A tyrosine on a loop of the target, a Trm112 family protein from Planctomycetota, is the most distinctive residue of a site that also offers small nonpolar patches and several acidic side chains. The binder is a 115-residue nanobody (VHH). All structures and binding effects described here come from computer modelling of the interface, and none is measured.

Target sequence: MTHRKTNPLQRVIDLELLQLLCCPVDRSPLHEAGPDLLNAINEAIQKNALYTLSGRPVQKQVHGVLVRRDNSVGYLIHDFIPALIGEEGVDLAPFERVSLS

Starting nanobody: QVQLQESGGGLVQAGGSLRLSCAVSGITDSNYNAYWYRQAPGKQRELVAIITKGGTTHYADSAKGRFTISRDNTKNTVYLQMDNLKPEDTAVYYCNARRGFKSYWGQGTQVTVSS

Computed backbone of the complex, before any changes:
């Protein structure tokens, strides 16, 4: 039985499934955020400083983030379920200094 | 087409006040949520305050009780009143407007608080 640890380096979405997912707004491809971006987003959530594009506060830590190809919008993964709804996206410009590799 | 222009930054002594303005052009129906962010040198950009299109406000913990976000829809301008300023408030302050699924940013205005 495999323990699931909180590890920002662990991939949440199977790569084959990821190829089938796209941005719900512009249908752009998505990639999974690396650990630095995931950590920065979870720090912002801890500080009550992350809001969706619609203006809803994000209150729970996330297991991963799906990043749109242009790196401008992210979609959050809670409990290994991605929220692929346009209003639930987050603006990634505040994290522009964070490594995306 | 959509442009945000911040103004009102400058140098101020600790304990002082500043009022920042963000002039929004290219959105004529006031149908946007507005945000103030700030970025200190070498730091990530952080949220300061939000005002929704309906006028509801939210503040980061660092801003509560000292900063007030407001908007004047007749001038299409968003404000940040900053009172009791501290050296740790020194940063470039950015205005952000979100309409639909689009997000627009200004170029920022420098605020420097001396001790």
């Amino acid at each position: 039985m495999t323990h699931r640890k909180t590890n920002p380096l662990q991939r949440v979405i199977d790569l084959e499934l990821l190829q089938l997912l796209c941005c719900p707004v512009d249908r752009s491809p998505l990639h999974e955020a690396g650990p630095d971006l995931l950590n920065a987003i979870n720090e912002a959530i801890q500080k009550n400083a992350l809001y969706t594009l619609s203006g809803r506060p994000v209150q729970k830590q996330v297991h991963g983030v799906l990043v749109r190809r242009d790196n401008s919008v992210g979609y959050l993964i809670h409990d290994f379920i991605p929220a692929l709804i346009g209003e639930e996206g987050v603006d990634l410009a505040p994290f522009e200094r964070v490594s995306l590799s | 087409q959509v442009q945000l222009q911040e103004s009102g930054g400058g140098l101020v002594q600790a304990g002082g006040s500043l009022r920042l303005s963000c002039a929004v052009s290219g959105i004529t129906d006031s149908n946007y949520n507005a945000y103030w962010y700030r970025q200190a040198p070498g730091k990530q950009r952080e949220l300061v305050a939000i005002i929704t299109k309906g006028g509801t406000t939210h503040y980061a913990d660092s801003a509560k009780g000292r900063f007030t976000i407001s908007r004047d829809n007749t001038k299409n301008t968003v404000y940040l009143q900053m009172d009791n300023l501290k050296p740790e408030d020194t940063a470039v302050y950015y205005c952000n407007a979100r309409r639909g699924f689009k997000s627009y940013w200004g170029q920022g205005t420098q605020v420097t608080v001396s001790s």

Residues are numbered sequentially along each chain, without an antibody numbering scheme. In the starting design, the first lead, nanobody L47 and I50 rest against the tyrosine, target Y51. Framework residues Y37, R45 and W105 gather around target P94, and R45 forms a salt bridge with target E96. CDR3 reaches target V25, L53, G86, E87 and D91.

## Mutant 1: positions 33, 35 and 98

The first mutant changes N to S at position 33 and Y to W at position 35 in CDR1, and R to Y at position 98 in CDR3. N33 grazes target S54 and G55, Y35 brushes target Y51, T52 and G55, and R98 lies against target L53. It is predicted to bind far worse than the start. No reliable bound arrangement emerges, so the loss cannot be traced to one substitution.

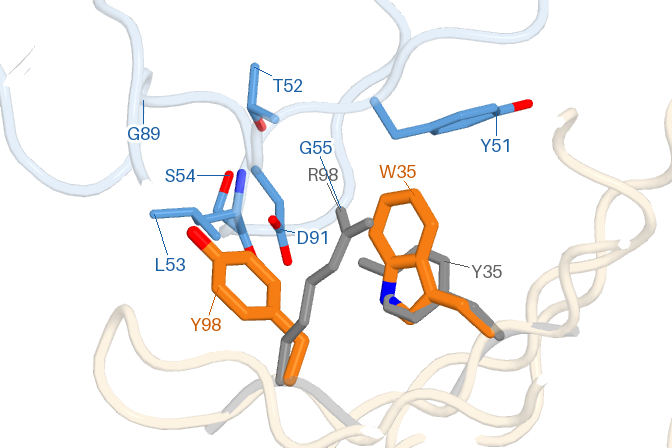
Nanobody R to Y at position 98 and Y to W at position 35 are overlaid on the earlier pose near target Y51, L53 and D91, with old side chains gray, new ones orange and target residues blue. The close-ups each come from a single predicted structure, whose polar contacts are dashed; only those that persist from model to model count as bonds in the text.

## Mutant 2: position 103

The substitution S to E at position 103 replaces a CDR3 serine that hydrogen-bonds to target D91. Predicted binding is far worse, and the model finds no dependable pose. A likely reason is that glutamate removes a hydrogen-bond donor and brings a negative charge up to the aspartate.

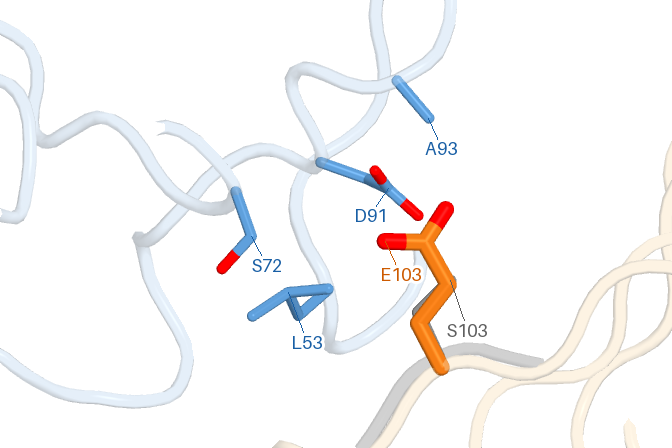
S to E at position 103 is overlaid on the earlier pose beside target L53, D91 and A93.

## Mutant 3: position 50

In CDR2, I to T at position 50 alters a side chain that lies against target Y51. This mutant is predicted to bind far worse and cannot be placed with confidence. Threonine is smaller and more polar than isoleucine, and probably covers the aromatic ring poorly.

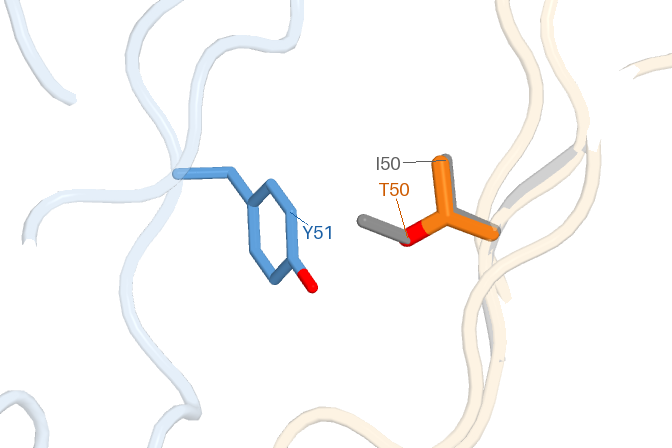
I to T at position 50 is superimposed on the earlier pose next to target Y51.

## Mutant 4: positions 33, 98 and 101

Here N to Y at position 33 joins R to L at position 98 and F to T at position 101. N33 skims target S54 and G55, R98 contacts target L53, and F101 covers target V25, G86 and E87. The combination is predicted to bind far worse. Its pose is uncertain, and the loss of two large CDR3 side chains cannot be separated from the added bulk in CDR1.

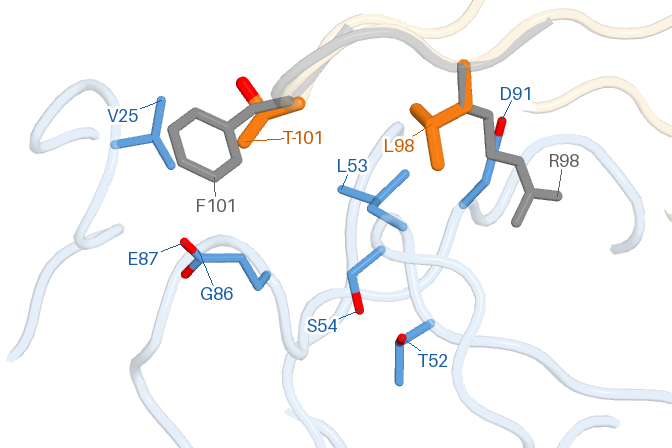
F to T at position 101 and R to L at position 98 are overlaid on the earlier pose near target V25, L53 and E87.

## Mutant 5: positions 33, 101 and 103

This mutant carries N to R at position 33, F to L at position 101 and S to T at position 103. On the target, N33 grazes S54 and G55, F101 covers the V25 patch, and S103 hydrogen-bonds to D91. It is predicted to bind far worse, with no reliable pose. Threonine keeps a hydroxyl, but its extra methyl group may fit poorly, and either other substitution could also be responsible.

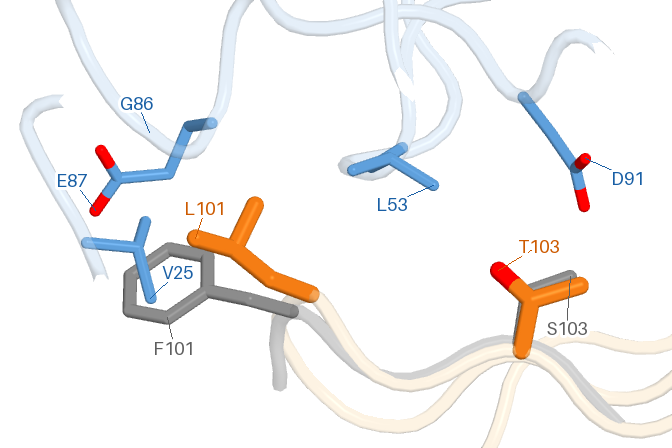
F to L at position 101 and S to T at position 103 are placed on the earlier pose with target V25, E87 and D91.

## Mutant 6: positions 33, 50 and 101

The substitutions are N to H at position 33, I to W at position 50 and F to W at position 101. The original residues lie by target S54, Y51 and V25, respectively. The model predicts far worse binding and does not settle on a complex. Crowding by the tryptophans is plausible, although no contacts are available to show it.

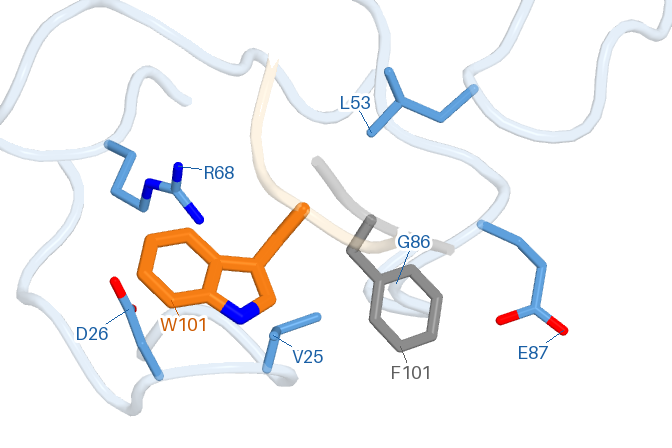
F to W at position 101 is shown with target V25, D26, G86 and E87.

## Mutant 7: position 35

The substitution Y to L at position 35 removes a ring that only brushes target Y51, T52 and G55. The mutant is predicted to bind better and becomes the current lead. L35 makes no persistent target contact, so the gain is probably indirect, perhaps because its neighbours settle more closely. In this design, nanobody H58 lies against target Y51, and nanobody R98 hydrogen-bonds to the backbone of target Y51 and T52.

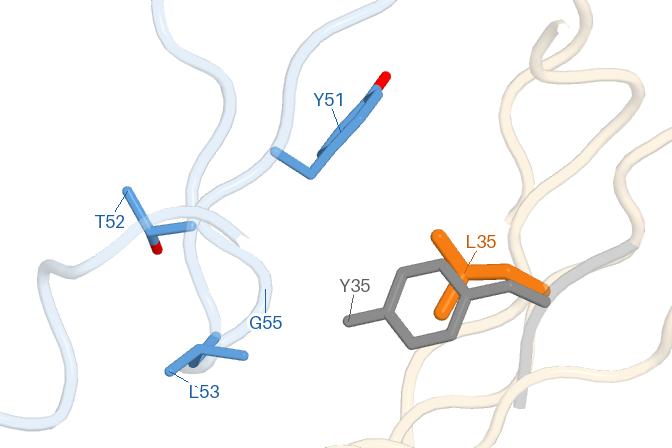
Y to L at position 35 is shown beside target Y51, T52, L53 and G55.

## Mutant 8: positions 50, 98 and 103

With L35 in place, this mutant adds I to V at position 50, R to H at position 98 and S to V at position 103. I50 touches the ring of target Y51, R98 bonds to that loop's backbone, and S103 bonds to target D91. It is predicted to bind far worse than the current lead and has no trustworthy pose. Lost hydrogen bonds may contribute, since valine lacks a hydroxyl and histidine lacks arginine's reach.

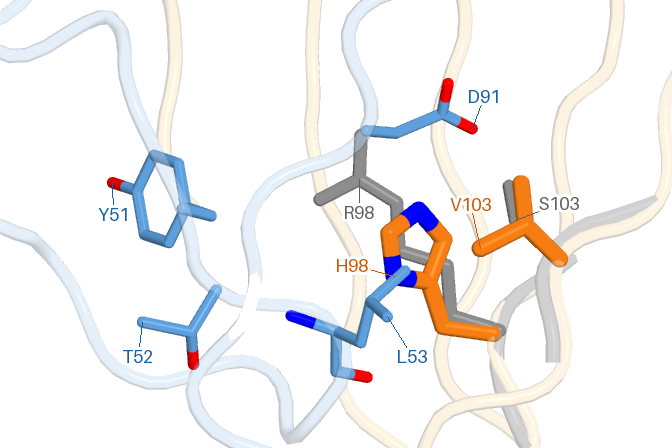
R to H at position 98 and S to V at position 103 are overlaid on the earlier pose near target Y51, T52 and D91.

## Mutant 9: positions 50, 58 and 98

Here I to L at position 50 accompanies H to Y at position 58 and R to I at position 98. All three original residues engage target Y51, the first two by packing and R98 by a hydrogen bond to its backbone. Binding is predicted to be far worse, and the complex is poorly defined. An isoleucine side chain cannot replace arginine's hydrogen bonds, though the altered CDR2 shapes may matter too.

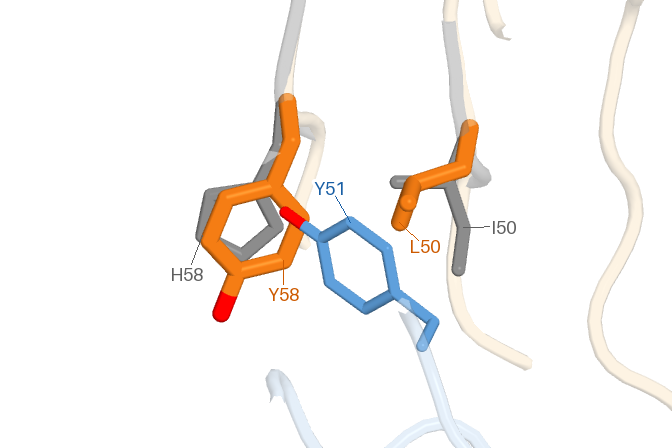
H to Y at position 58 and I to L at position 50 are superimposed on the earlier pose around target Y51.

## Mutant 10: position 103

Changing S to G at position 103 deletes the side chain that touches and hydrogen-bonds to target D91. The result is predicted to bind far worse, without a dependable pose. Glycine adds neither bulk nor charge, which suggests that the serine hydroxyl itself matters, although extra backbone flexibility could also hurt.

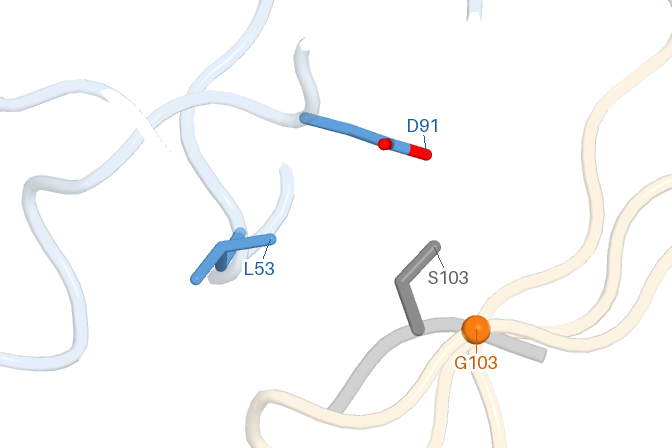
S to G at position 103 is shown with target L53 and D91.

## Mutant 11: position 50

The substitution I to M at position 50 exchanges the branched side chain against target Y51 for a longer, flexible one. This mutant is predicted to bind worse than the current lead. M50 still contacts Y51 and also reaches target G55, so no lost contact explains the decline. Methionine may be held less firmly in these surroundings.

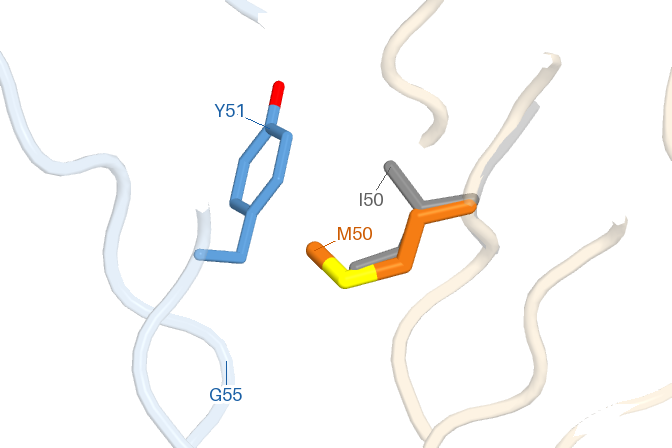
I to M at position 50 is shown next to target Y51 and G55.

## Mutant 12: position 103

With S to K at position 103, a positive side chain replaces the hydrogen-bond partner of target D91. The mutant is predicted to bind far worse, and its placement is uncertain. Lysine complements the aspartate's charge but is probably too long. Together with glutamate and glycine, it points to a need for a short hydrogen-bond donor.

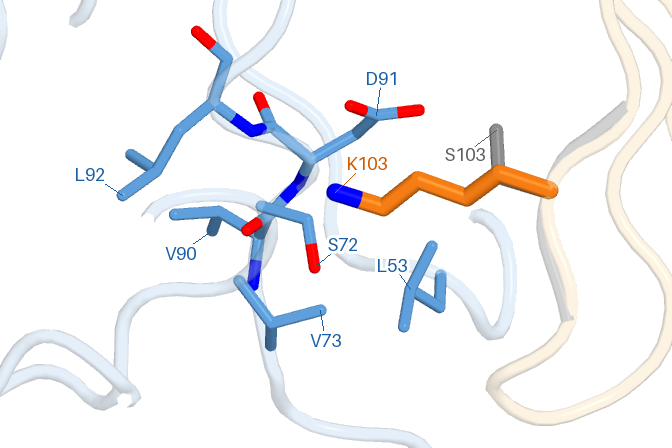
S to K at position 103 is overlaid on the earlier pose among target L53, S72, V90 and D91.

## Mutant 13: position 101

The substitution F to Y at position 101 adds a hydroxyl to the ring covering target V25, G86 and E87. The mutant is predicted to bind about as well as the current lead, which is retained. Y101 touches the same three residues, so the hydroxyl appears to be accommodated without benefit.

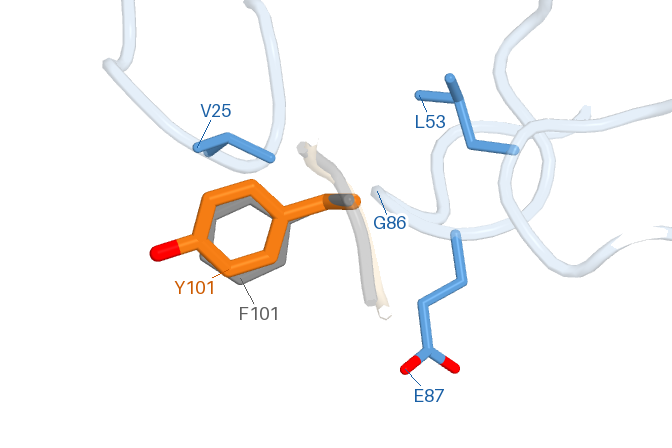
F to Y at position 101 is shown against target V25, G86 and E87.

## Mutant 14: positions 35, 50 and 102

This mutant combines L to F at position 35, I to M at position 50 and K to R at position 102. Of the old residues, only I50 has a lasting contact, with target Y51. The combination is predicted to bind better, and all three substitutions pass into the current lead.

F35 and M50 both lie against target Y51, while R102 makes no consistent contact. Methionine alone is unfavorable in mutant 11, so its effect seems to depend on its neighbours. The phenyl ring may complete a nonpolar surface around the tyrosine, although an indirect contribution from R102 cannot be excluded.

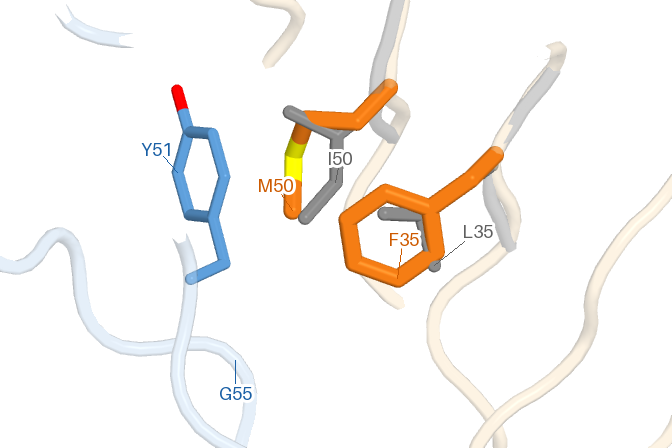
I to M at position 50 and L to F at position 35 are shown with target Y51 and G55.

## Mutant 15: positions 56, 100 and 101

The substitutions are T to S at position 56, G to D at position 100 and F to V at position 101. T56 has no stable contact, G100 grazes target L53, and F101 covers target V25, G86 and E87. Predicted to bind better, this mutant becomes the current lead.

S56 likewise lacks a stable contact, D100 lightly touches target L53 and S54, and V101 keeps all three of phenylalanine's partners. That patch evidently does not need an aromatic ring. Replacing glycine may stiffen CDR3, but the contacts do not reveal which substitution brings the gain.

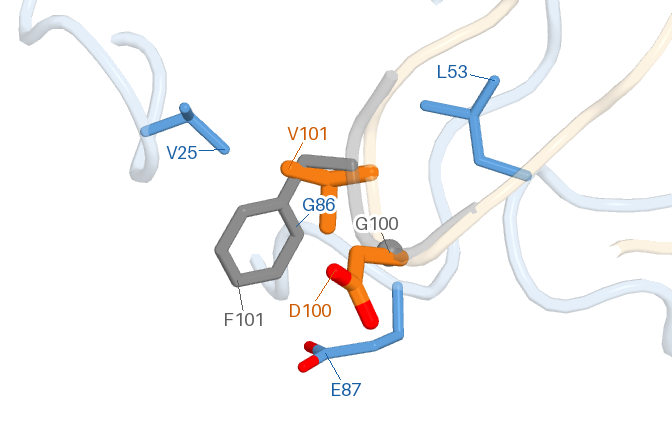
F to V at position 101 and G to D at position 100 are shown near target V25, L53, G86 and E87.

## Mutant 16: positions 33, 35 and 101

Here N to S at position 33 comes with F to L at position 35 and V to Y at position 101. In the current lead, N33 hydrogen-bonds to the backbone of target S54, F35 contacts target Y51, and V101 sits on the V25 patch. The mutant is predicted to bind far worse.

Neither S33 nor L35 keeps a steady contact, and Y101 gains a hydrogen bond to target E87 but leaves V25. Nanobody M50 reaches target G55, as it does alongside L35 in mutant 11. This fits the idea that F35 helps position the methionine, without isolating that effect.

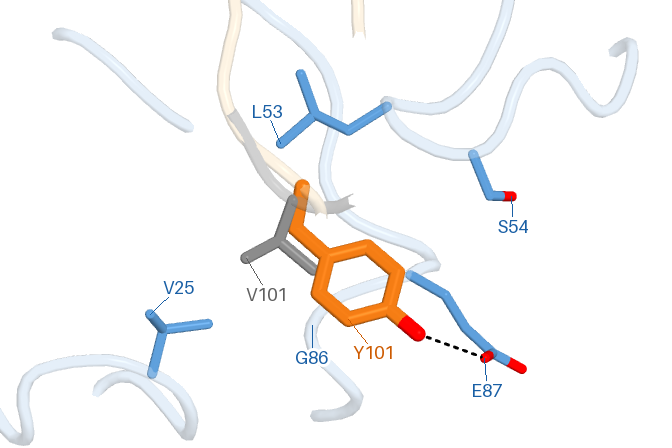
V to Y at position 101 is shown with target V25, G86 and E87.

## Mutant 17: positions 50, 96 and 101

This mutant changes M to T at position 50, N to Q at position 96 and V to P at position 101. On the target, M50 contacts Y51, N96 skims D91, and V101 meets V25, G86 and E87. It is predicted to bind far worse and yields no reliable complex. Threonine at position 50 is already unfavorable alone in mutant 3, and proline may also distort CDR3.

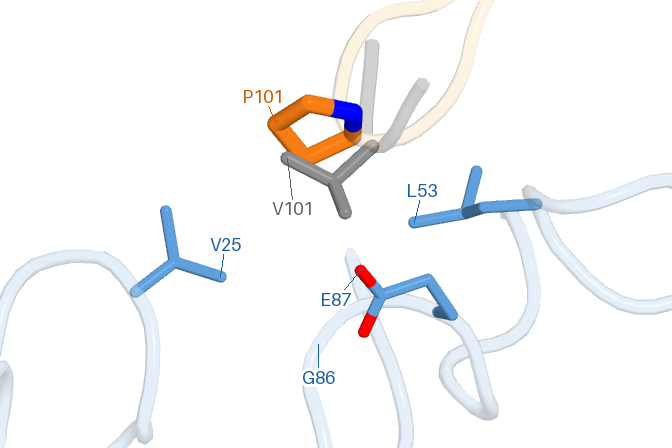
V to P at position 101 is overlaid on the earlier pose beside target V25, G86 and E87.

## Mutant 18: positions 98, 100 and 103

Within CDR3, R to Q at position 98 joins D to N at position 100 and S to T at position 103. R98 bonds to the backbone of target Y51, D100 brushes target L53 and S54, and S103 bonds to target D91. Predicted binding is far worse, with the pose left unresolved. All three replacements can form hydrogen bonds, so precise reach, shape or charge probably matters more than polarity alone.

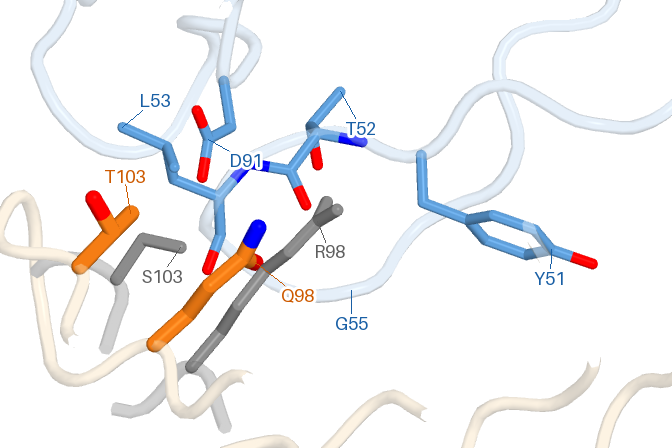
R to Q at position 98 and S to T at position 103 are shown near target Y51, T52, L53 and D91.

## What the predictions favor

The best design is mutant 15, which has a confidently modelled interface and is predicted to bind far better than the start. It differs from the start by carrying F35, M50, S56, D100, V101 and R102.

Final nanobody: QVQLQESGGGLVQAGGSLRLSCAVSGITDSNYNAFWYRQAPGKQRELVAMITKGGSTHYADSAKGRFTISRDNTKNTVYLQMDNLKPEDTAVYYCNARRDVRSYWGQGTQVTVSS

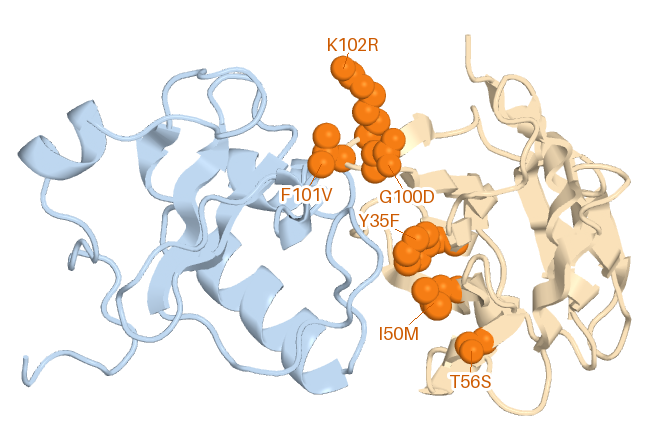
The final complex is shown with the target pale blue, the nanobody pale orange and the side chains that differ from the start as orange spheres.

The predictions favor a binder that surrounds target Y51. Nanobody F35, L47 and M50 supply nonpolar packing, with methionine favored only in designs that also carry F35, and H58 adds both packing and a hydrogen bond. Nanobody R98 and N33 hydrogen-bond to the backbone of the same target loop. Every mutant replacing either is predicted to bind far worse, though neither is changed alone.

At target D91, the predictions favor the small hydroxyl side chain of nanobody S103, accompanied by a hydrogen bond from W105. Framework Y37, R45 and W105, which are never varied, enclose target P94, and R45 pairs with target E96. Nanobody position 101 is more permissive, with valine, phenylalanine or, in one setting, tyrosine covering the V25 patch.

The clearest substitutions to avoid are a charged residue or glycine at nanobody position 103 and threonine at position 50. Methionine at position 50 paired with leucine at position 35 is also disfavored, so those two positions are best chosen together.